# Mutating an antibody Fv against a DUF3301 domain-containing protein

The target is a DUF3301 domain-containing protein from Gammaproteobacteria.

Target sequence: MNDPASSVIPALLLLGAVGLWWHASTQALDRARQVARNFCHRQRWQLLDQTVSIQSTYARRGGYGLELVRRYRFDFCPDGSSRMPGGVLMRGGRPLRIWADGPDGKVVEELT

Starting Fv, numbered sequentially along each chain: VH: EVQLQESGPSLVKPSQTLSLTCSVTGVSVTESFWNWIRKFPGNKFEYMGYIDEDEDTDYNPSLKSRISFTRDTSKNQFYLKLNSVTTEDTATYYCAISQGTIWGAGTTVTVSS VL: DVVMTQSPVSLPVSLGDQASISCRSSQSLLGSNGKNNLHWFLQKPGQSPKLLIYKASNRESGVPDRFSGSGSGTDFTFKISRVEAEDLGVYFCFQGLYVPFTFGGGTKLEIK

All structures and outcomes here come from computation, not from measurement.

## Round 1

Heavy T30L (CDR-H1) and heavy Y50I (CDR-H2) together weaken predicted binding. Heavy Thr30 only grazes target Tyr58, whereas the leucine's backbone hydrogen-bonds to target Arg60. The isoleucine, lacking a hydroxyl, loses heavy Tyr50's hydrogen bond to target Lys106. Either mutation could be responsible, and the starting design remains the incumbent.

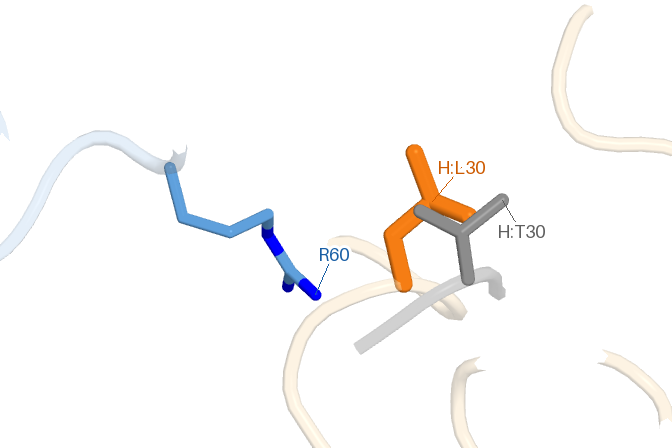
Heavy T30L near target Arg60, with the old side chain gray, the new one orange and the target blue. These views use one predicted model apiece and draw its polar contacts as dashes; the text goes by what most predictions agree on, which may be fewer bonds.

## Round 2

With heavy D54E (CDR-H2), light G31H (CDR-L1) and light L97D (CDR-L3), predicted binding is much weaker. No reliable pose emerges, so the new contacts are unknown. In the incumbent, light Leu97 rests against target Val107 and Glu109, where aspartate might sacrifice hydrophobic packing and repel the glutamate.

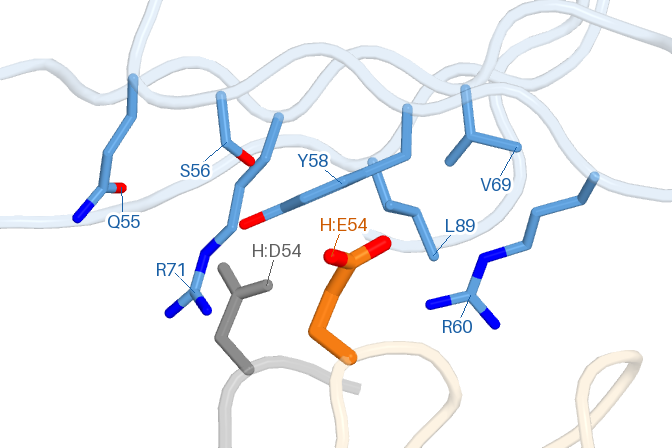
Heavy D54E among target residues including Tyr58, Arg60 and Arg71.

## Round 3

Heavy D54P improves predicted binding and is carried forward. The aspartate's salt bridge to target Arg71 gives way to proline packing against target Tyr58. Nearby, heavy Glu31 gains a salt bridge to target Arg91, while heavy Asp52 loses its own to target Arg71. The nonpolar ring may suit its aromatic neighbor, or its rigidity may reposition the loop.

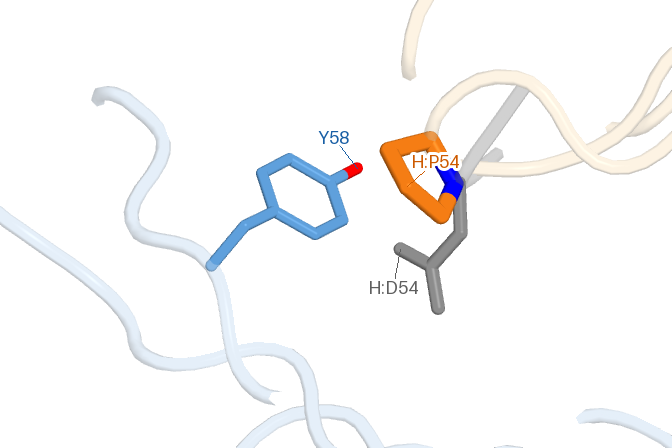
Heavy D54P beside target Tyr58, with the old binder laid onto the new pose.

## Round 4

Heavy Y50F with light G31T is predicted to destabilize the complex. The phenylalanine, like the tyrosine before it, only brushes target Val108. Light Thr31 adds packing against target Glu109, while light Val99 loses its packing against target Val108. These mixed changes do not clearly explain the decline.

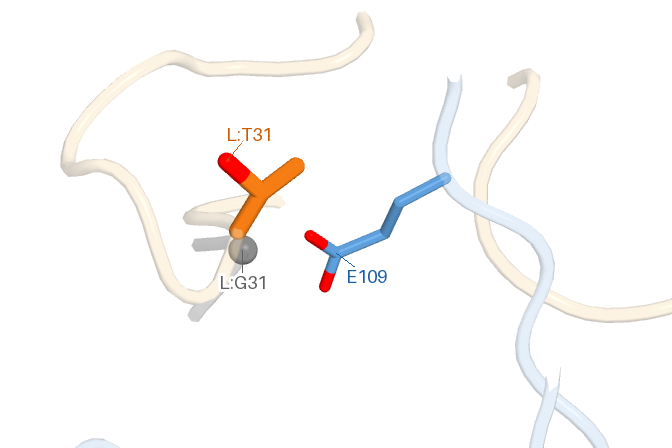
Light G31T beside target Glu109.

## Round 5

Heavy E55G (CDR-H2) and light L97Y give a better predicted binder, which becomes the incumbent. The tyrosine keeps leucine's packing against target Val107 and Glu109 and its backbone pairing with target Val108, and adds hydrogen bonds to target Gln43 and Glu109. Heavy position 55 has no lasting contact before or after. The tyrosine thus seems the likelier contributor, though glycine could help its loop settle.

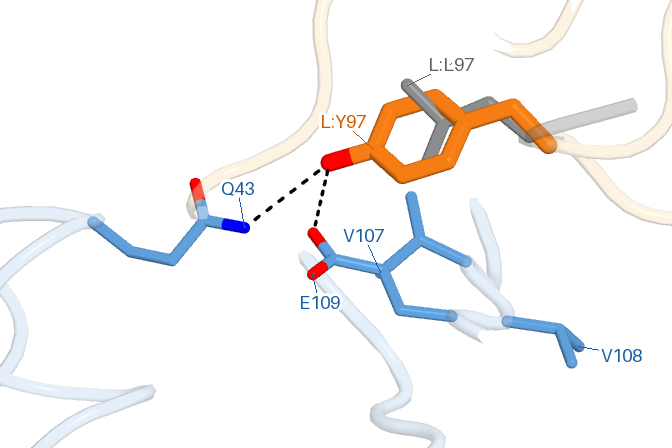
Light L97Y with target Gln43, Val107, Val108 and Glu109.

## Round 6

Heavy F33R (CDR-H1) leaves predicted binding essentially unchanged and is not kept. The phenylalanine lies against target Arg97 and Glu110. Arginine forms a salt bridge with that glutamate but brings positive charge close to target Arg97, so attraction and repulsion may cancel.

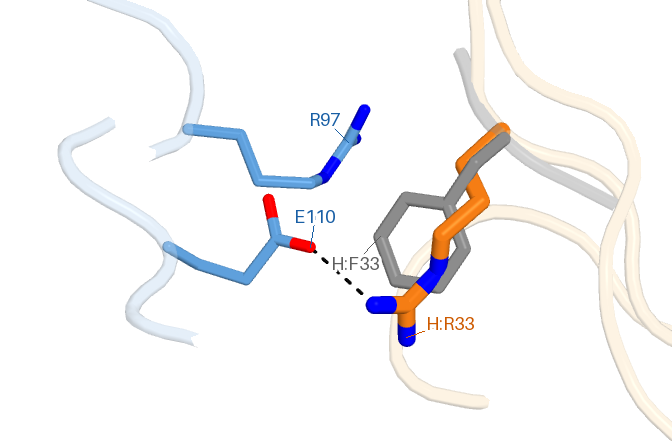
Heavy F33R with target Arg97 and Glu110.

## Round 7

Light S32G (CDR-L1) and light Y97T sharply reduce predicted binding. Glycine gives up the serine's packing against target Phe39, Arg42 and Gln43, all helical residues, and its side-chain hydrogen bond to target Glu109. Threonine retains only the backbone pairing with target Val108. Backbone bonds survive at both positions, suggesting that the lost side-chain contacts matter.

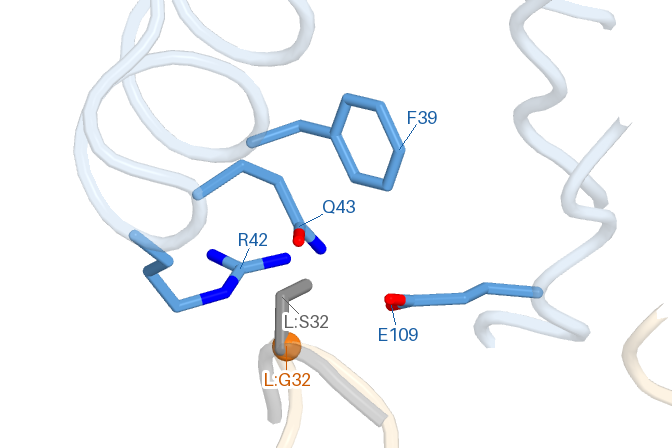
Light S32G with target Phe39, Arg42, Gln43 and Glu109.

## Round 8

Predicted binding is about the same with heavy D58N (CDR-H2), so the incumbent stays. The neutral amide loses aspartate's salt bridge to target Lys106 and only skims that lysine and target Val108. The bridge apparently contributes little.

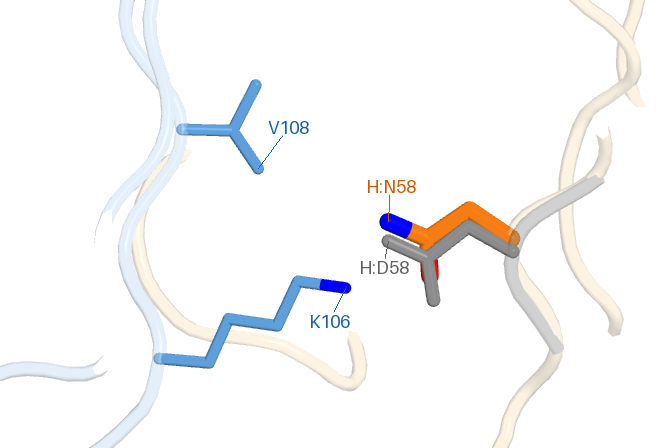
Heavy D58N near target Lys106 and Val108.

## Round 9

Heavy F33P, heavy D52G (CDR-H2) and light Y97V make a far poorer predicted binder. Proline still meets target Arg97 but not Glu110, and glycine loses the salt bridge to target Arg71. Valine keeps the backbone pairing but none of the tyrosine's side-chain contacts. The cost cannot be divided among these smaller residues.

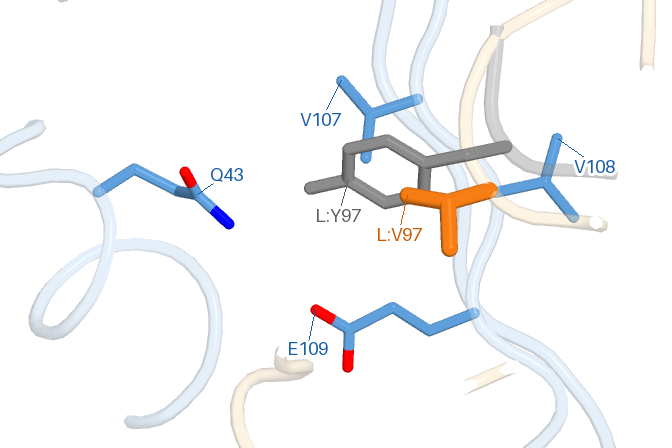
Light Y97V with target Gln43, Val107, Val108 and Glu109.

## Round 10

Heavy E53K (CDR-H2) and light V99G (CDR-L3) are predicted to destabilize the complex severely. The new pose is too uncertain to interpret. In the incumbent, heavy Glu53 forms a salt bridge with target Arg97, which lysine would probably repel. Light Val99 packs and pairs its backbone with target Lys106, an arrangement that flexible glycine may loosen.

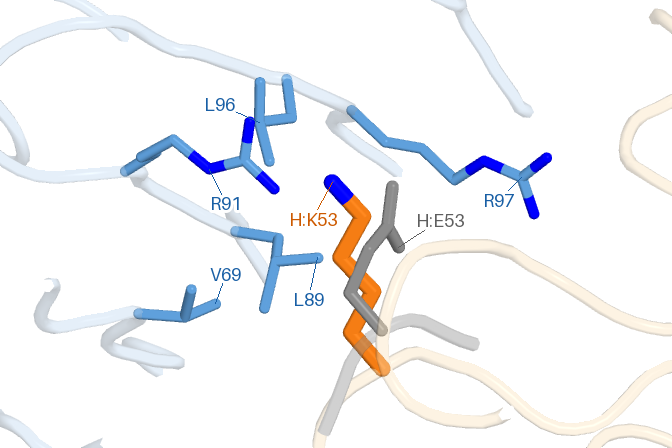
Heavy E53K among target Val69, Leu89, Arg91, Leu96 and Arg97.

## Round 11

Combining heavy F33R with heavy D58Y reduces predicted binding. The arginine repeats its contacts from round 6, while the tyrosine loses the salt bridge to target Lys106 and finds no lasting partner. Since the arginine and the loss of that bridge are each tolerated separately, tyrosine's bulk or the combination is the likelier problem.

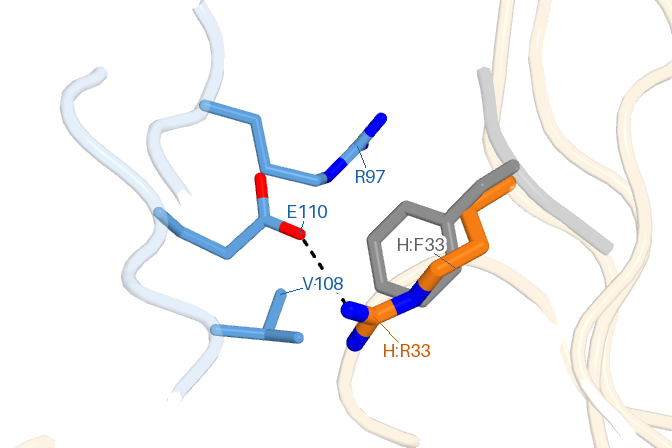
Heavy F33R with target Arg97, Val108 and Glu110.

## Round 12

Predicted binding is stronger with heavy T30E, heavy F33Y and light Y98F (CDR-L3), and all three join the incumbent. Where threonine hardly reached the target, heavy Glu30 forms a salt bridge with target Arg60 and a hydrogen bond with target Tyr58, packing against both. Heavy Tyr33 keeps the ring's packing and adds a hydrogen bond to target Glu110. Light Phe98 lies against target Asp104, Gly105 and Val107 just as tyrosine did. The heavy mutations look more influential, but neither is tested alone.

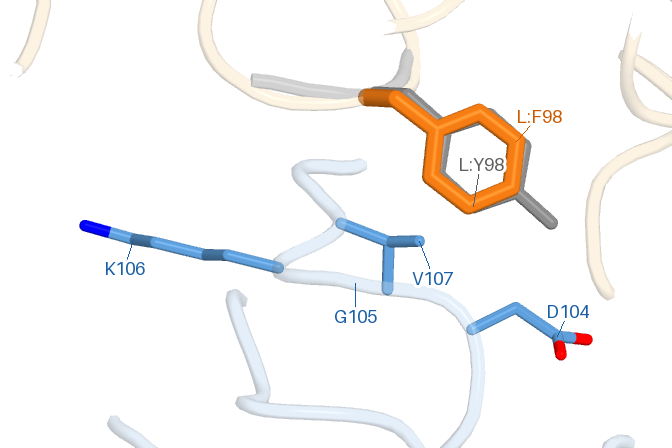
Light Y98F with target Asp104, Gly105, Lys106 and Val107.

## Round 13

Heavy Y33L and heavy P54F yield a poorer predicted binder. Leucine keeps contact with target Arg97 but loses Glu110. Phenylalanine spreads across target Ser56, Tyr58, Arg71 and Leu89, while heavy Glu30 parts from target Tyr58. The larger ring may disturb the fit that proline allows.

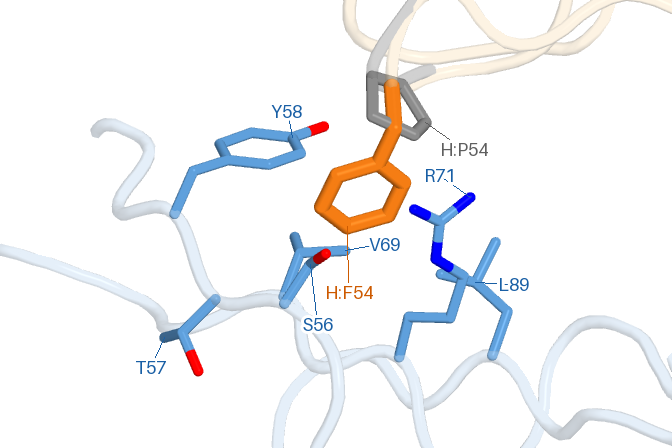
Heavy P54F near target Ser56, Tyr58, Arg71 and Leu89, with the old binder laid onto the new pose.

## Round 14

Heavy E30T, heavy Y33F and light Y97L restore starting residues, and predicted binding is weaker. Threonine loses the glutamate's bonds to target Tyr58 and Arg60. The other two positions keep their packing but lose hydrogen bonds to target Glu110, Gln43 and Glu109. This supports the value of these polar contacts as a group.

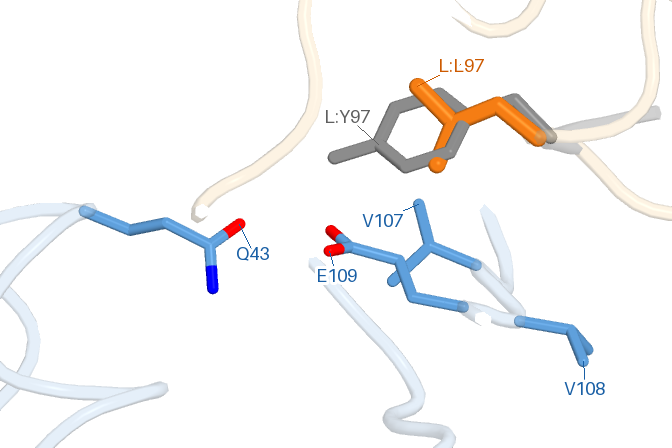
Light Y97L with target Gln43, Val107, Val108 and Glu109.

## Round 15

With heavy S28I (CDR-H1), heavy E30Y and light G96F (CDR-L3), predicted binding is greatly reduced. Heavy Tyr30 lies along target Arg60, Arg61 and Gly62, but the salt bridges from heavy positions 30 and 31 to target Arg60 disappear, a plausible cost. The isoleucine and phenylalanine add bulk with little or no target contact.

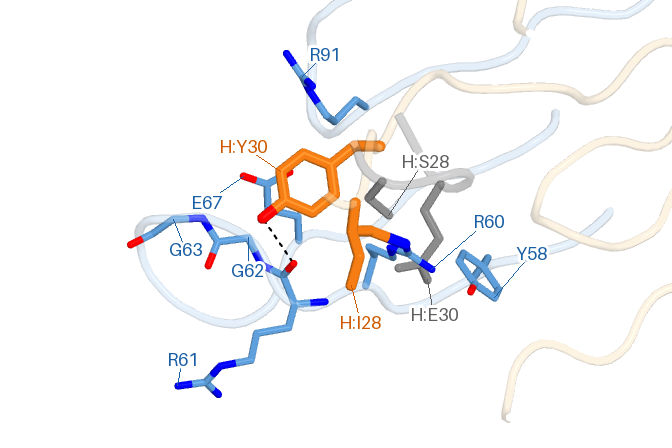
Heavy E30Y and S28I near target Tyr58, Arg60, Arg61 and Gly62.

## Round 16

Heavy Y33W makes no appreciable difference to predicted binding, and the incumbent keeps tyrosine. Tryptophan likewise packs against target Arg97 and Glu110 and hydrogen-bonds to the latter. Its larger ring also reaches target Val108, with no evident net benefit.

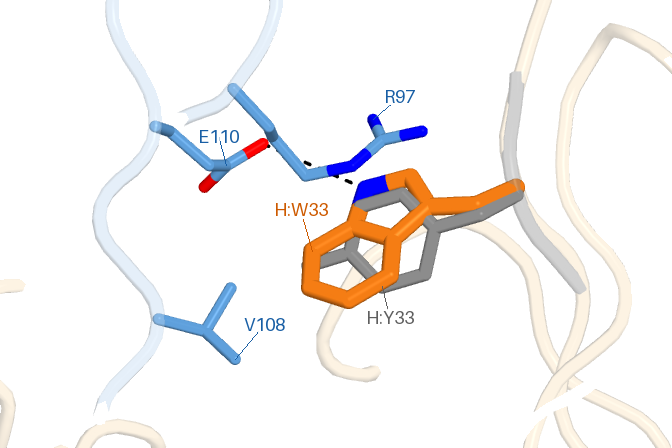
Heavy Y33W with target Arg97, Val108 and Glu110.

## Round 17

Heavy E31Y (CDR-H1), heavy D52E and light S32K make predicted binding far weaker. Heavy Tyr31 packs against target Arg60 but loses the salt bridges to it and to target Arg91. Light Lys32 loses serine's contact with target Phe39 and its side-chain hydrogen bond to target Glu109. These losses may outweigh the salt bridge that heavy Glu52 gains with target Arg97.

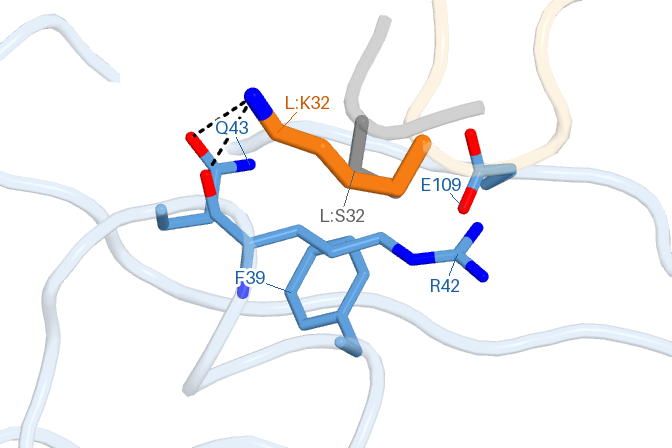
Light S32K with target Phe39, Arg42, Gln43 and Glu109.

## Final design

The best design is the incumbent from round 12, a far better predicted binder than the start, with a confidently modelled interface. It carries heavy T30E, F33Y, D54P and E55G, and light L97Y and Y98F.

Final sequence: VH: EVQLQESGPSLVKPSQTLSLTCSVTGVSVEESYWNWIRKFPGNKFEYMGYIDEPGDTDYNPSLKSRISFTRDTSKNQFYLKLNSVTTEDTATYYCAISQGTIWGAGTTVTVSS VL: DVVMTQSPVSLPVSLGDQASISCRSSQSLLGSNGKNNLHWFLQKPGQSPKLLIYKASNRESGVPDRFSGSGSGTDFTFKISRVEAEDLGVYFCFQGYFVPFTFGGGTKLEIK

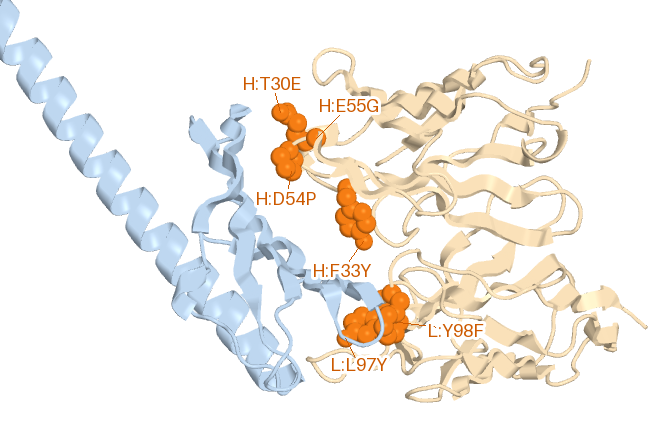
The final complex, with the target pale blue, the binder pale orange and side chains that differ from the start as orange spheres.

## What the target wants from a binder

On the heavy chain, the predictions favor acidic residues at 30, 31, 52 and 53, facing target Arg60, Arg91, Arg71 and Arg97. Not every salt bridge is needed: heavy 58 tolerates asparagine, and heavy 54 does better as a compact proline against target Tyr58, Val69 and Leu89. Heavy 33 suits a side chain that spans target Arg97 and Glu110 and donates a hydrogen bond, such as tyrosine or tryptophan.

On the light chain, they favor a small, polar serine at 32 against the target helix and a tyrosine at 97 that reaches target Gln43 and Glu109. An aromatic ring at light 98 covers target Val107, while the backbones of light 97 and 99 pair with the target strand at Val108 and Lys106.

The predictions disfavor shrinking light 32, 97 or 99, losing heavy 33's contact with target Glu110, and replacing the acids at heavy 30, 31 or 53 with aromatic or basic residues. These warnings come from combined mutations, so each individual effect remains an inference.